The starting design is an antibody Fv modelled against a mostly helical face of an antibiotic biosynthesis monooxygenase from Propionibacteriales.

Target sequence: MLVISRFRYDEDLADRAQAELESCVSHLSLCTGYLRGTIARALDDQTLWVLTTSWEHVGAYRRAMSSYQIKMHVVPLLSYAIDEPSAYEVIFGEGATVPNEVKARGDDS

Starting design: VH: QVQLQQSGAELVKPGASVKLSCKASGYSITTRFMQWVKQRPGQGLEWIGEILAMADVVNYNQKFKGKATLTVDTSSSTAYMQLSSLTSEDSAVYYCANIHYGVMYWGQGTTLTVSS VL: DVVMTQTPLSLPVSLGDQASISCRSSQSLYNSKDKDALHWYLQKPGQSPKLLIYKVSNRFSGVPDRFSGSGSGTDFTLKISRVEAEDLGVYFCSQIGDTPITFGGGTKLEIK

Modelled complex:
């Protein structure tokens, strides 16, 4: 499961952008089922930032969004992201849900 | 300016269903939790549940599971709460509220009267 | 569920008096990972609740400084240093740190 949120920050606010987005990753990284997070900036547009996170499955992401700490510290910042779809099912590549082999083995333990 | 405009008063018969609306302006409705709260006359406030459309999350107070259904129509910036199998105990004022940094910002309320 | 208990249920006052309203939670609202998530609202007759105080002690924008909040853990207090006519109505505390979100039963502030 992949989540992508894009943000606009004025060029002179780069330190603030980094601090705010790192704080979001820090809170999300404590959630069960969190896999990784990356903060990046567009190479040809210094005002455009992206926060990507990956999760074991959609249920882990939804439970994280429902937790108090995420509601207080992450969801409000996400409300300032560019208004576009953010939650994605991975169809191909790392983290694809093709045939749930990893999840089924986990359940069988 | 963030504003929540709720639908007008409803008078309905027992056993029917009703769908209450809450139109959001001043923010993207998908990006904040929308809360729904019940207030019966002379009584306190009861939290019904919440919805976050961007993550497809709906959480209900267990007391209202099966009674209330929460949805959001992003194209009209409107949140909905459907109440089913109405009884006189469902007569109340219903509020929507958006939540931002843990603080609720309330709509004006919709009065629902369930009467034979 | 976290039960919020408000006292008193009715608080008659004269204009200019100090008023004090108590809110007690059945569980501590403090832990090392959370901030106290207790808020105070005023509901005037025929109106929706309006935020007064968030996170125990922070006045919301436009709220007069005669309103103050204090407390921690399970015991919280709203004080009004000098009651004015526009302060009349029902006051609610609310906790949002645990689901379901719960509210105190309300305190009606009224003239004598």
């Amino acid at each position: 499961m992949l989540v992508i949120s894009r943000f606009r920050y004025d060029e002179d606010l780069a330190d603030r952008a980094q601090a705010e987005l790192e704080s979001c990753v820090s809170h999300l990284s404590l959630c069960t089922g969190y896999l990784r997070g990356t903060i990046a900036r567009a190479l040809d547009d210094q005002t455009l930032w992206v926060l990507t996170t990956s999760w074991e499955h959609v249920g882990a992401y939804r439970r994280a969004m429902s937790s108090y700490q995420i509601k207080m510290h992450v969801v409000p910042l996400l409300s300032y992201a560019i208004d576009e779809p953010s939650a994605y099912e991975v169809i191909f590549g790392e983290g694809a849900t093709v045939p749930n082999e990893v999840k089924a083995r986990g359940d069988d333990s | 300016q963030v504003q929540l405009q709720q639908s007008g008063a409803e008078l309905v018969k027992p056993g029917a269903s009703v769908k209450l609306s809450c139109k959001a302006s001043g923010y993207s409705i998908t990006t904040r939790f929308m809360q729904w709260v019940k207030q019966r006359p002379g009584q306190g406030l009861e939290w019904i549940g919440e919805i976050l459309a961007m993550a497809d999350v709906v959480n209900y107070n267990q007391k209202f599971k099966g009674k209330a259904t929460l949805t959001v129509d992003t194209s009209s910036s409107t949140a909905y709460m459907q109440l089913s199998s109405l009884t006189s105990e469902d007569s109340a004022v219903y509020y929507c509220a958006n939540i931002h940094y843990g603080v609720m910002y309330w709509g004006q309320g919709t009065t629902l009267t369930v009467s034979s | 569920d976290v039960v919020m208990t408000q006292t008193p249920l009715s608080l008659p006052v004269s204009l200019g008096d100090q008023a004090s309203i108590s809110c007690r939670s059945s569980q501590s609202l403090y832990n090392s990972k959370d901030k106290d998530a207790l808020h105070w609202y005023l509901q005037k007759p025929g109106q929706s609740p309006k935020l007064l105080i968030y996170k125990v002690s922070n006045r919301f924008s436009g709220v007069p400084d005669r309103f103050s909040g204090s407390g921690s853990g399970t015991d919280f207090t709203l004080k009004i240093s000098r009651v004015e006519a526009e302060d009349l109505g029902v006051y609610f505390c609310s906790q949002i740190g645990d689901t379901p979100i719960t509210f105190g039963g309300g305190t009606k502030l009224e003239i004598k």

Numbering is sequential along each chain, and residues without a chain label are the target's. Heavy-chain Glu50 and Asp56 form salt bridges with target Lys71 and Arg62, respectively, while heavy-chain Phe33 lies against Met65, Lys71 and Val75. The light chain gathers around target Tyr68. Structures and outcomes alike are computed, with nothing measured in a lab.

Heavy-chain Ala55 touches target Tyr61, Arg62 and Met65, and heavy-chain Asp56 pairs with Arg62. What do A55K and D56Y do?

Prediction: They are expected to reduce affinity greatly, so the starting design remains the parent sequence. No reliable pose emerges. Removing an acid and adding a positive charge near Arg62 may turn attraction into repulsion.

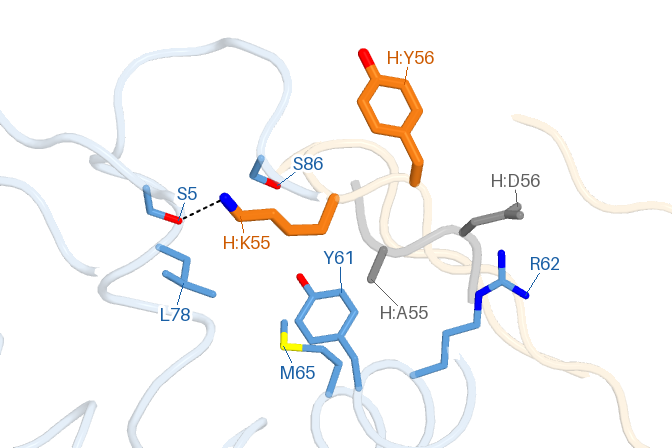
Heavy-chain A55K and D56Y near Tyr61, Arg62 and Met65, with old side chains gray, new ones orange and target residues blue. Dashes in these pictures mark polar contacts in a single prediction; the discussion ignores those that don't recur across predictions.

Heavy-chain Phe33 rests on Met65, Lys71 and Val75, while heavy-chain Asp56 bridges to Arg62. What follows from F33W and D56G?

Prediction: This mutant is expected to enhance affinity and becomes the parent sequence. Heavy-chain Trp33 contacts Met65, Ser66 and Lys71 and hydrogen-bonds to the Met65 backbone, while the heavy-chain Gly56 backbone bonds to Arg62. Tryptophan's larger ring and NH donor may help, as may glycine's flexibility.

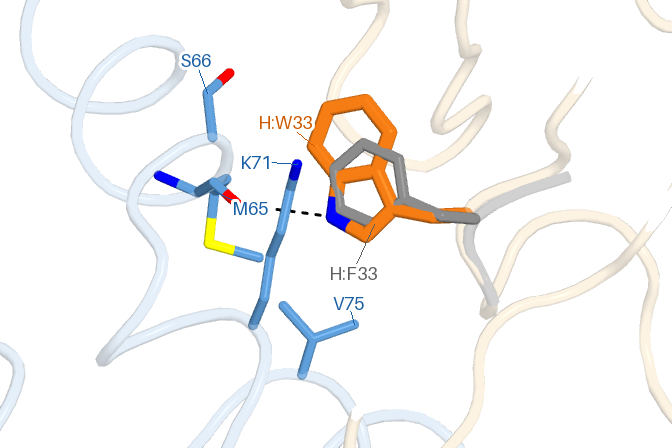
Heavy-chain F33W among target Met65, Ser66, Lys71 and Val75.

What if heavy-chain E50Q replaces the acid paired with Lys71, and light-chain A37G removes a methyl touching Tyr68?

Prediction: A large drop in affinity is expected, and the mutant cannot be placed with confidence. Losing the charge pair is a plausible cause, though lost packing could contribute.

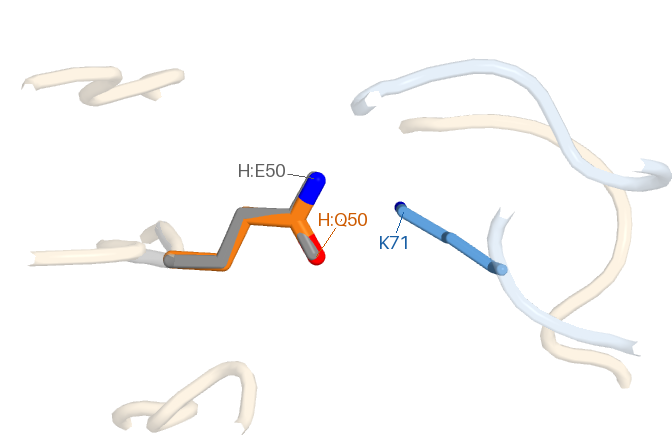
Heavy-chain E50Q beside target Lys71, with the mutant laid onto the earlier pose.

Heavy-chain Ser28 hydrogen-bonds to Asp83, and heavy-chain Ile99 has no lasting contact. How do S28R and I99E fare?

Prediction: The pair is expected to enhance affinity and is carried forward. Heavy-chain Arg28 bonds to the backbone of Ser79 and Ala81, and heavy-chain Glu99 forms a salt bridge with Lys71. Together these apparently outweigh heavy-chain His100 letting go of Tyr80.

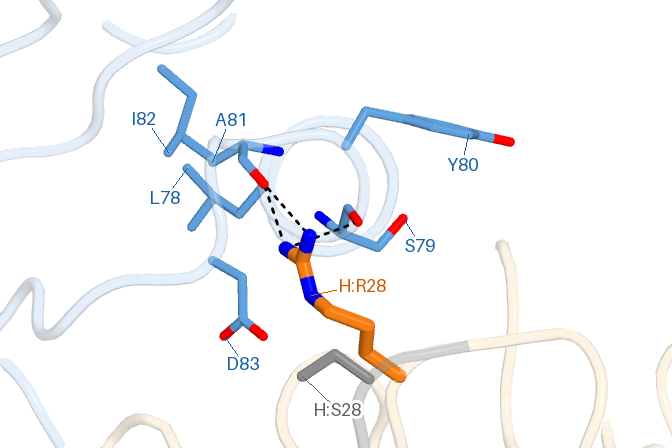
Heavy-chain S28R along target Leu78 through Asp83.

Heavy-chain Glu50 pairs with Lys71, and light-chain Asn31 hydrogen-bonds to Gln69. What comes of heavy-chain E50D with light-chain N31G?

Prediction: Expected affinity falls. The shorter acid still reaches Lys71, but glycine gives up Gln69. The missing hydrogen bond or a less comfortable salt bridge could be responsible.

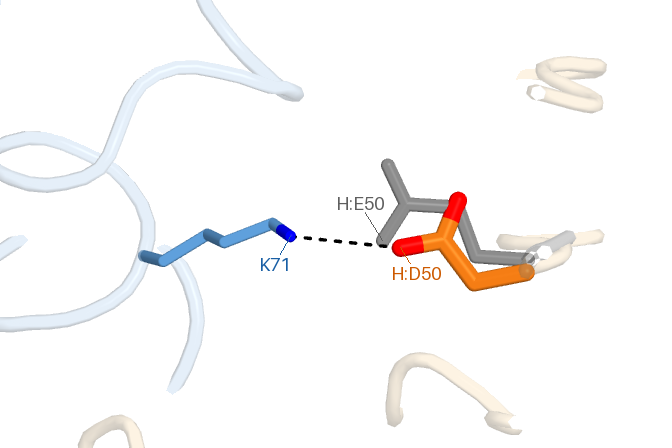
Heavy-chain E50D beside target Lys71.

Heavy-chain Thr31 touches Ser79, while heavy-chain Trp33 spans Met65, Ser66, Lys71 and Val75. What about T31Q and W33T?

Prediction: Affinity is expected to hold about level, and the parent sequence stays. Heavy-chain Thr33 makes no lasting contact, but heavy-chain Gln31 bonds to the Ala81 backbone. That bond and new packing on Met65 and Val75 may offset the missing ring.

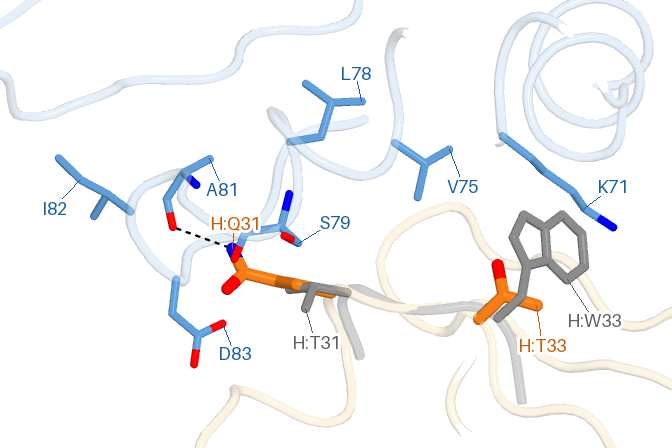
Heavy-chain T31Q and W33T with target Lys71, Val75, Ser79 and Ala81.

Heavy-chain Thr30 has no regular partner, and heavy-chain Met54 leans on Leu78. What do T30S and M54L bring?

Prediction: Both are kept, as together they are expected to enhance affinity. Heavy-chain Ser30 hydrogen-bonds to Asp83. Heavy-chain Leu54 meets Leu78 and Asp83, and its backbone bonds to Ser86. With heavy-chain Arg28 and Thr31 now reaching Leu78 too, the binder seems better seated where the helix gives way to a loop.

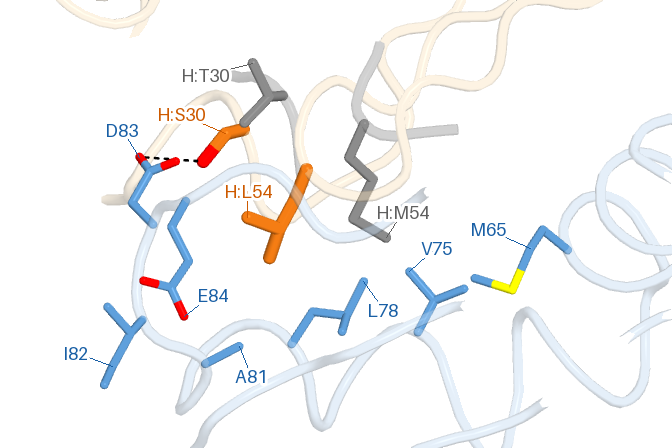
Heavy-chain M54L and T30S near target Leu78, Ala81 and Asp83.

Heavy-chain Arg28 bonds to the backbone of Leu78, Ser79 and Ala81, and heavy-chain Asn59 touches Arg62. How do R28M and N59Y compare?

Prediction: They are expected to reduce affinity sharply. The methionine lies against Asp83, and the tyrosine against Arg63 and Ser66. Methionine's side chain cannot donate arginine's hydrogen bonds, a likely cost, though tyrosine's bulk may also matter.

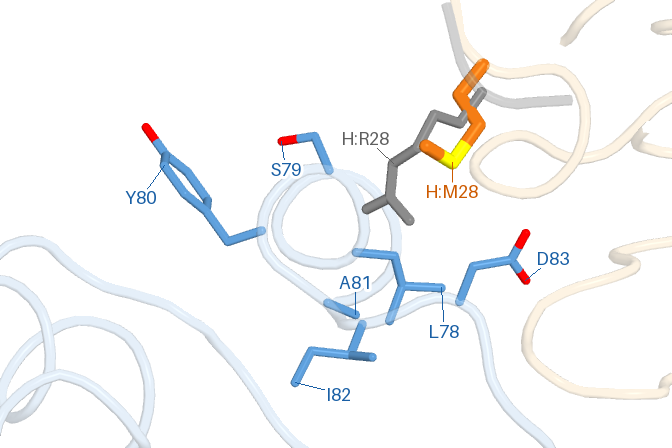
Heavy-chain R28M along target Leu78 through Asp83.

Heavy-chain Tyr101 covers Met72 and Pro76, while light-chain Lys33 grazes Leu30 and Gln69. What happens with heavy-chain Y101I and light-chain K33Y?

Prediction: Much weaker binding is expected. Isoleucine keeps the same partners and the new tyrosine meets Gln69, but heavy-chain Trp33 loses its bond to Met65. A flat ring may fit Met72 and Pro76 better than a branched chain, although neither mutation is tested alone.

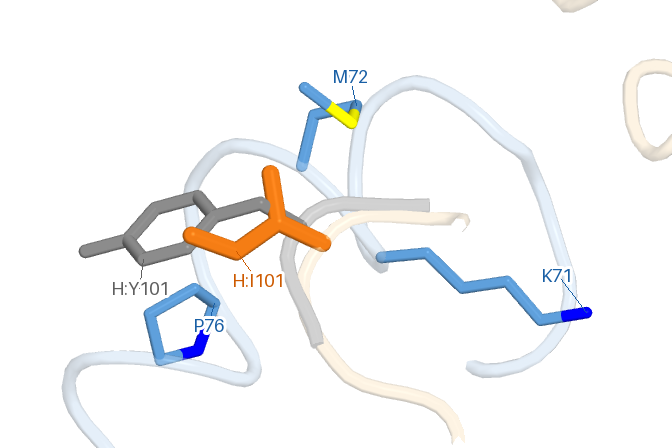
Heavy-chain Y101I with target Lys71, Met72 and Pro76.

Heavy-chain Leu52 contacts Val75 and Leu78, and light-chain Asp34 hydrogen-bonds to Gln69 and His73. Where do heavy-chain L52V and light-chain D34G lead?

Prediction: Modelled affinity hardly moves, and neither is kept. Valine only brushes Leu78, and glycine only skims Tyr68. New heavy-chain contacts with Tyr61, Met65 and Ala81 may compensate.

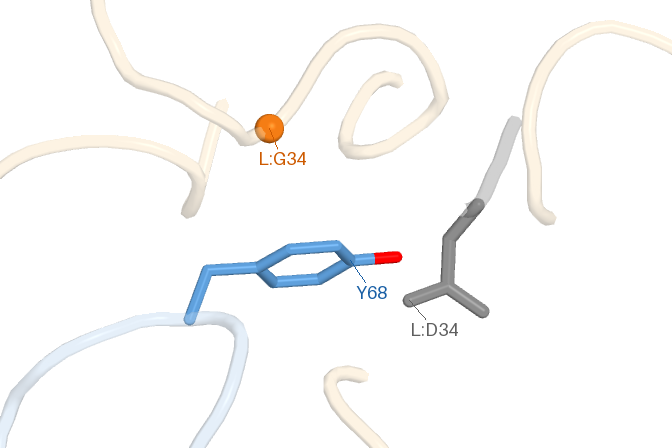
Light-chain D34G near target Tyr68, with the old binder laid onto the new pose.

Heavy-chain Leu54 engages Leu78, Asp83 and Ser86, and light-chain Ala37 touches Tyr68. What of heavy-chain L54T with light-chain A37K?

Prediction: This mutant is expected to reduce affinity severely. Lysine still meets Tyr68, but threonine holds no steady contact. It may be too short and polar for the Leu78 surface, and the added lysine charge could also cost something.

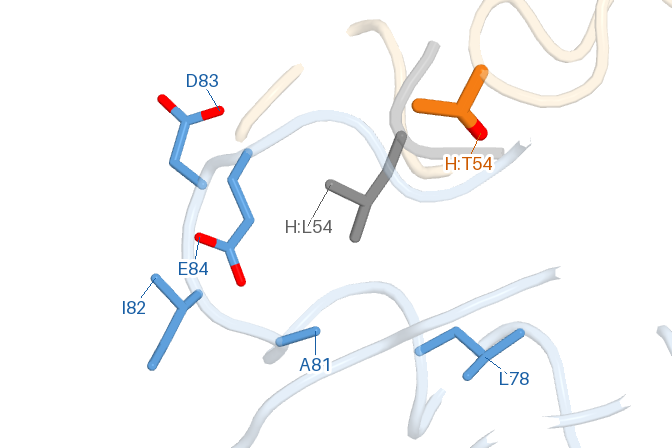
Heavy-chain L54T near target Leu78, Ala81 and Asp83.

Heavy-chain Val58 grazes Arg62, and heavy-chain Glu99 now simply rests against Lys71. What do V58N and E99L change?

Prediction: Reduced affinity is expected. Asparagine finds no partner, while leucine still touches Lys71. This suggests that a nearby negative charge suits that lysine better than packing alone, though the mutations' effects cannot be separated.

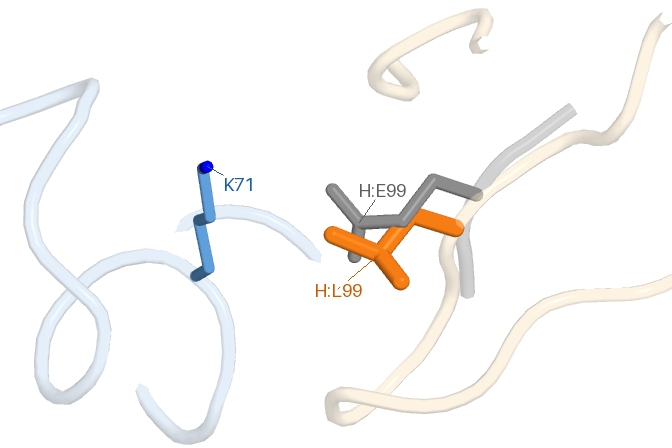
Heavy-chain E99L beside target Lys71.

Heavy-chain Arg28 holds the backbone of Leu78, Ser79 and Ala81, and light-chain Ala37 meets Tyr68. How does heavy-chain R28K fare with light-chain A37V?

Prediction: The pair is expected to reduce affinity. Valine retains Tyr68, but lysine bonds only to Ala81. Arginine's broad guanidinium group probably spans backbone carbonyls that an amine cannot.

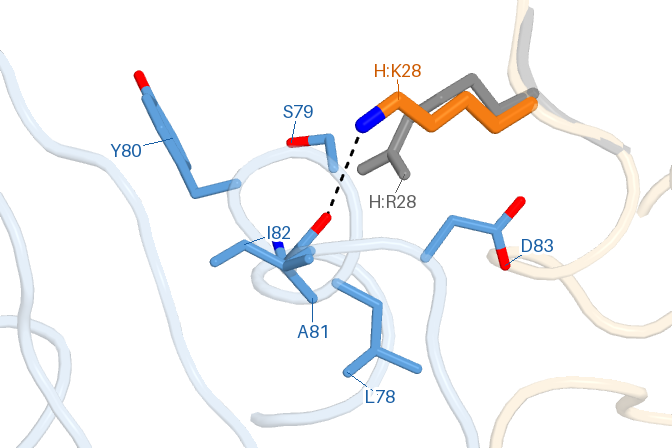
Heavy-chain R28K along target Leu78 through Asp83.

Heavy-chain Leu54 contacts Leu78, Asp83 and Ser86, while heavy-chain Ala55 skims Tyr61, Met65, Ser86 and Ala87. What results from L54M and A55G?

Prediction: Computed affinity drops steeply. Methionine keeps only Leu78, and glycine's contacts are faint. Leucine's branched shape may seat this loop better, and glycine may loosen it.

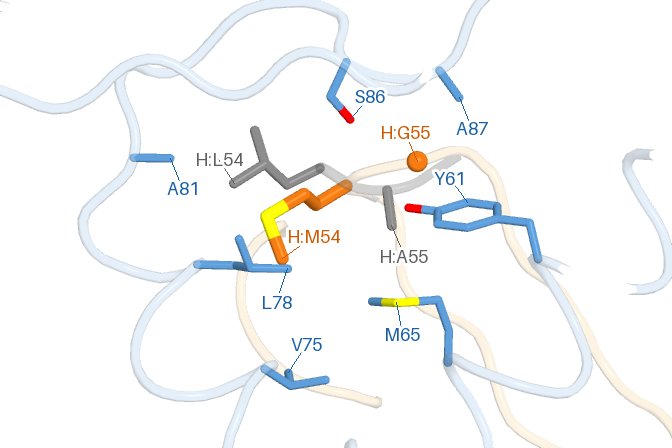
Heavy-chain L54M and A55G with target Tyr61, Leu78, Ser86 and Ala87.

Heavy-chain Val57 lies on Tyr61 and Arg62, and light-chain Gly97 just reaches Tyr68. What do heavy-chain V57A and light-chain G97D do?

Prediction: Affinity is expected to be essentially unchanged, so the parent sequence stands. Alanine keeps Arg62, and aspartate remains at the fringe of Tyr68. Neighboring residues pick up Tyr61 and Met65, perhaps covering the loss.

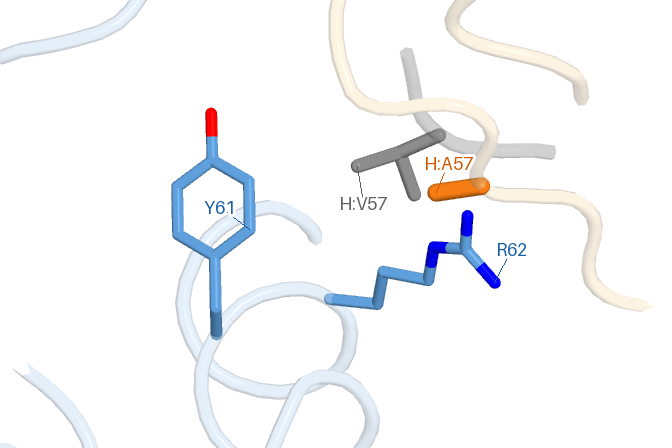
Heavy-chain V57A near target Tyr61 and Arg62.

Heavy-chain Gly102 lightly touches Lys71 and Met72, and light-chain Lys55 rests on Met72. What follows from heavy-chain G102K and light-chain K55N?

Prediction: They are expected to reduce affinity greatly. The new lysine takes up Met72, while asparagine merely brushes Tyr68. Added bulk and positive charge near Lys71 may be unwelcome.

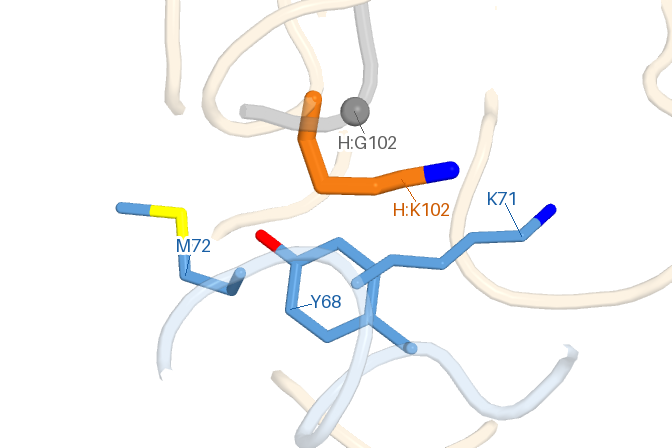
Heavy-chain G102K with target Tyr68, Lys71 and Met72.

Heavy-chain Val58 sits at the edge of Arg62, and light-chain Asp34 bonds to Gln69 and His73. How do heavy-chain V58E and light-chain D34Q turn out?

Prediction: Similar affinity is expected, and neither is adopted. Glutamate finds no steady partner, and glutamine only grazes Tyr68 and Gln69. As with light-chain D34G, the lost hydrogen bonds appear dispensable.

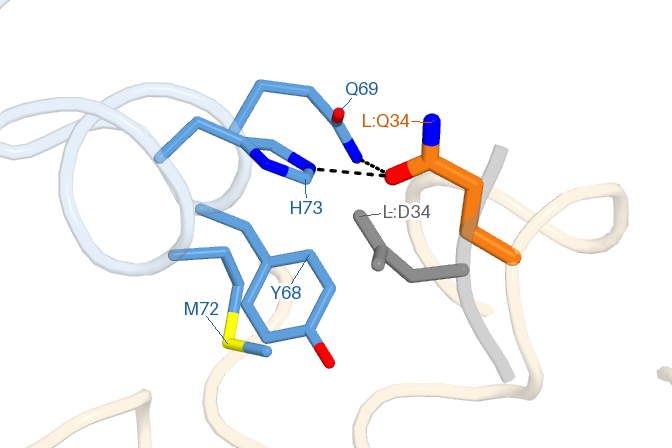
Light-chain D34Q near target Tyr68, Gln69 and His73.

The best design carries heavy-chain S28R, T30S, F33W, M54L, D56G and I99E, which together are expected to enhance affinity greatly over the start.

Final design: VH: QVQLQQSGAELVKPGASVKLSCKASGYRISTRWMQWVKQRPGQGLEWIGEILALAGVVNYNQKFKGKATLTVDTSSSTAYMQLSSLTSEDSAVYYCANEHYGVMYWGQGTTLTVSS VL: DVVMTQTPLSLPVSLGDQASISCRSSQSLYNSKDKDALHWYLQKPGQSPKLLIYKVSNRFSGVPDRFSGSGSGTDFTLKISRVEAEDLGVYFCSQIGDTPITFGGGTKLEIK

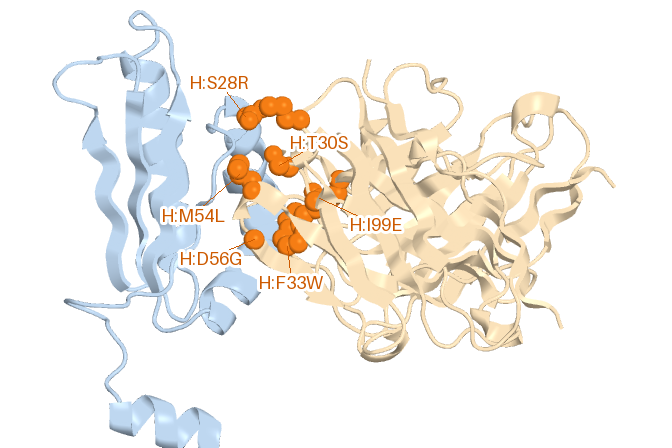
The whole final complex, with the target pale blue, the binder pale orange and side chains that differ from the start as orange spheres.

Against this target, the predictions favor arginine at heavy-chain 28 for the backbone around Ser79, and leucine at heavy-chain 54, introduced with serine at heavy-chain 30, for the Leu78 to Ser86 stretch. They favor glutamates at heavy-chain 50 and 99 around Lys71, an aromatic ring at heavy-chain 101 over Met72 and Pro76, and alanine at light-chain 37 against Tyr68. Tryptophan at heavy-chain 33 suits the Met65 surface, though its loss can apparently be offset, and heavy-chain 52 and 57 and light-chain 34 look tolerant. Because mutations come in pairs, each preference is an inference. On that basis, the predictions favor avoiding lost acids or added positive charge near Lys71, lost hydrogen-bond donors at heavy-chain 28, and a short polar or unbranched side chain at heavy-chain 54.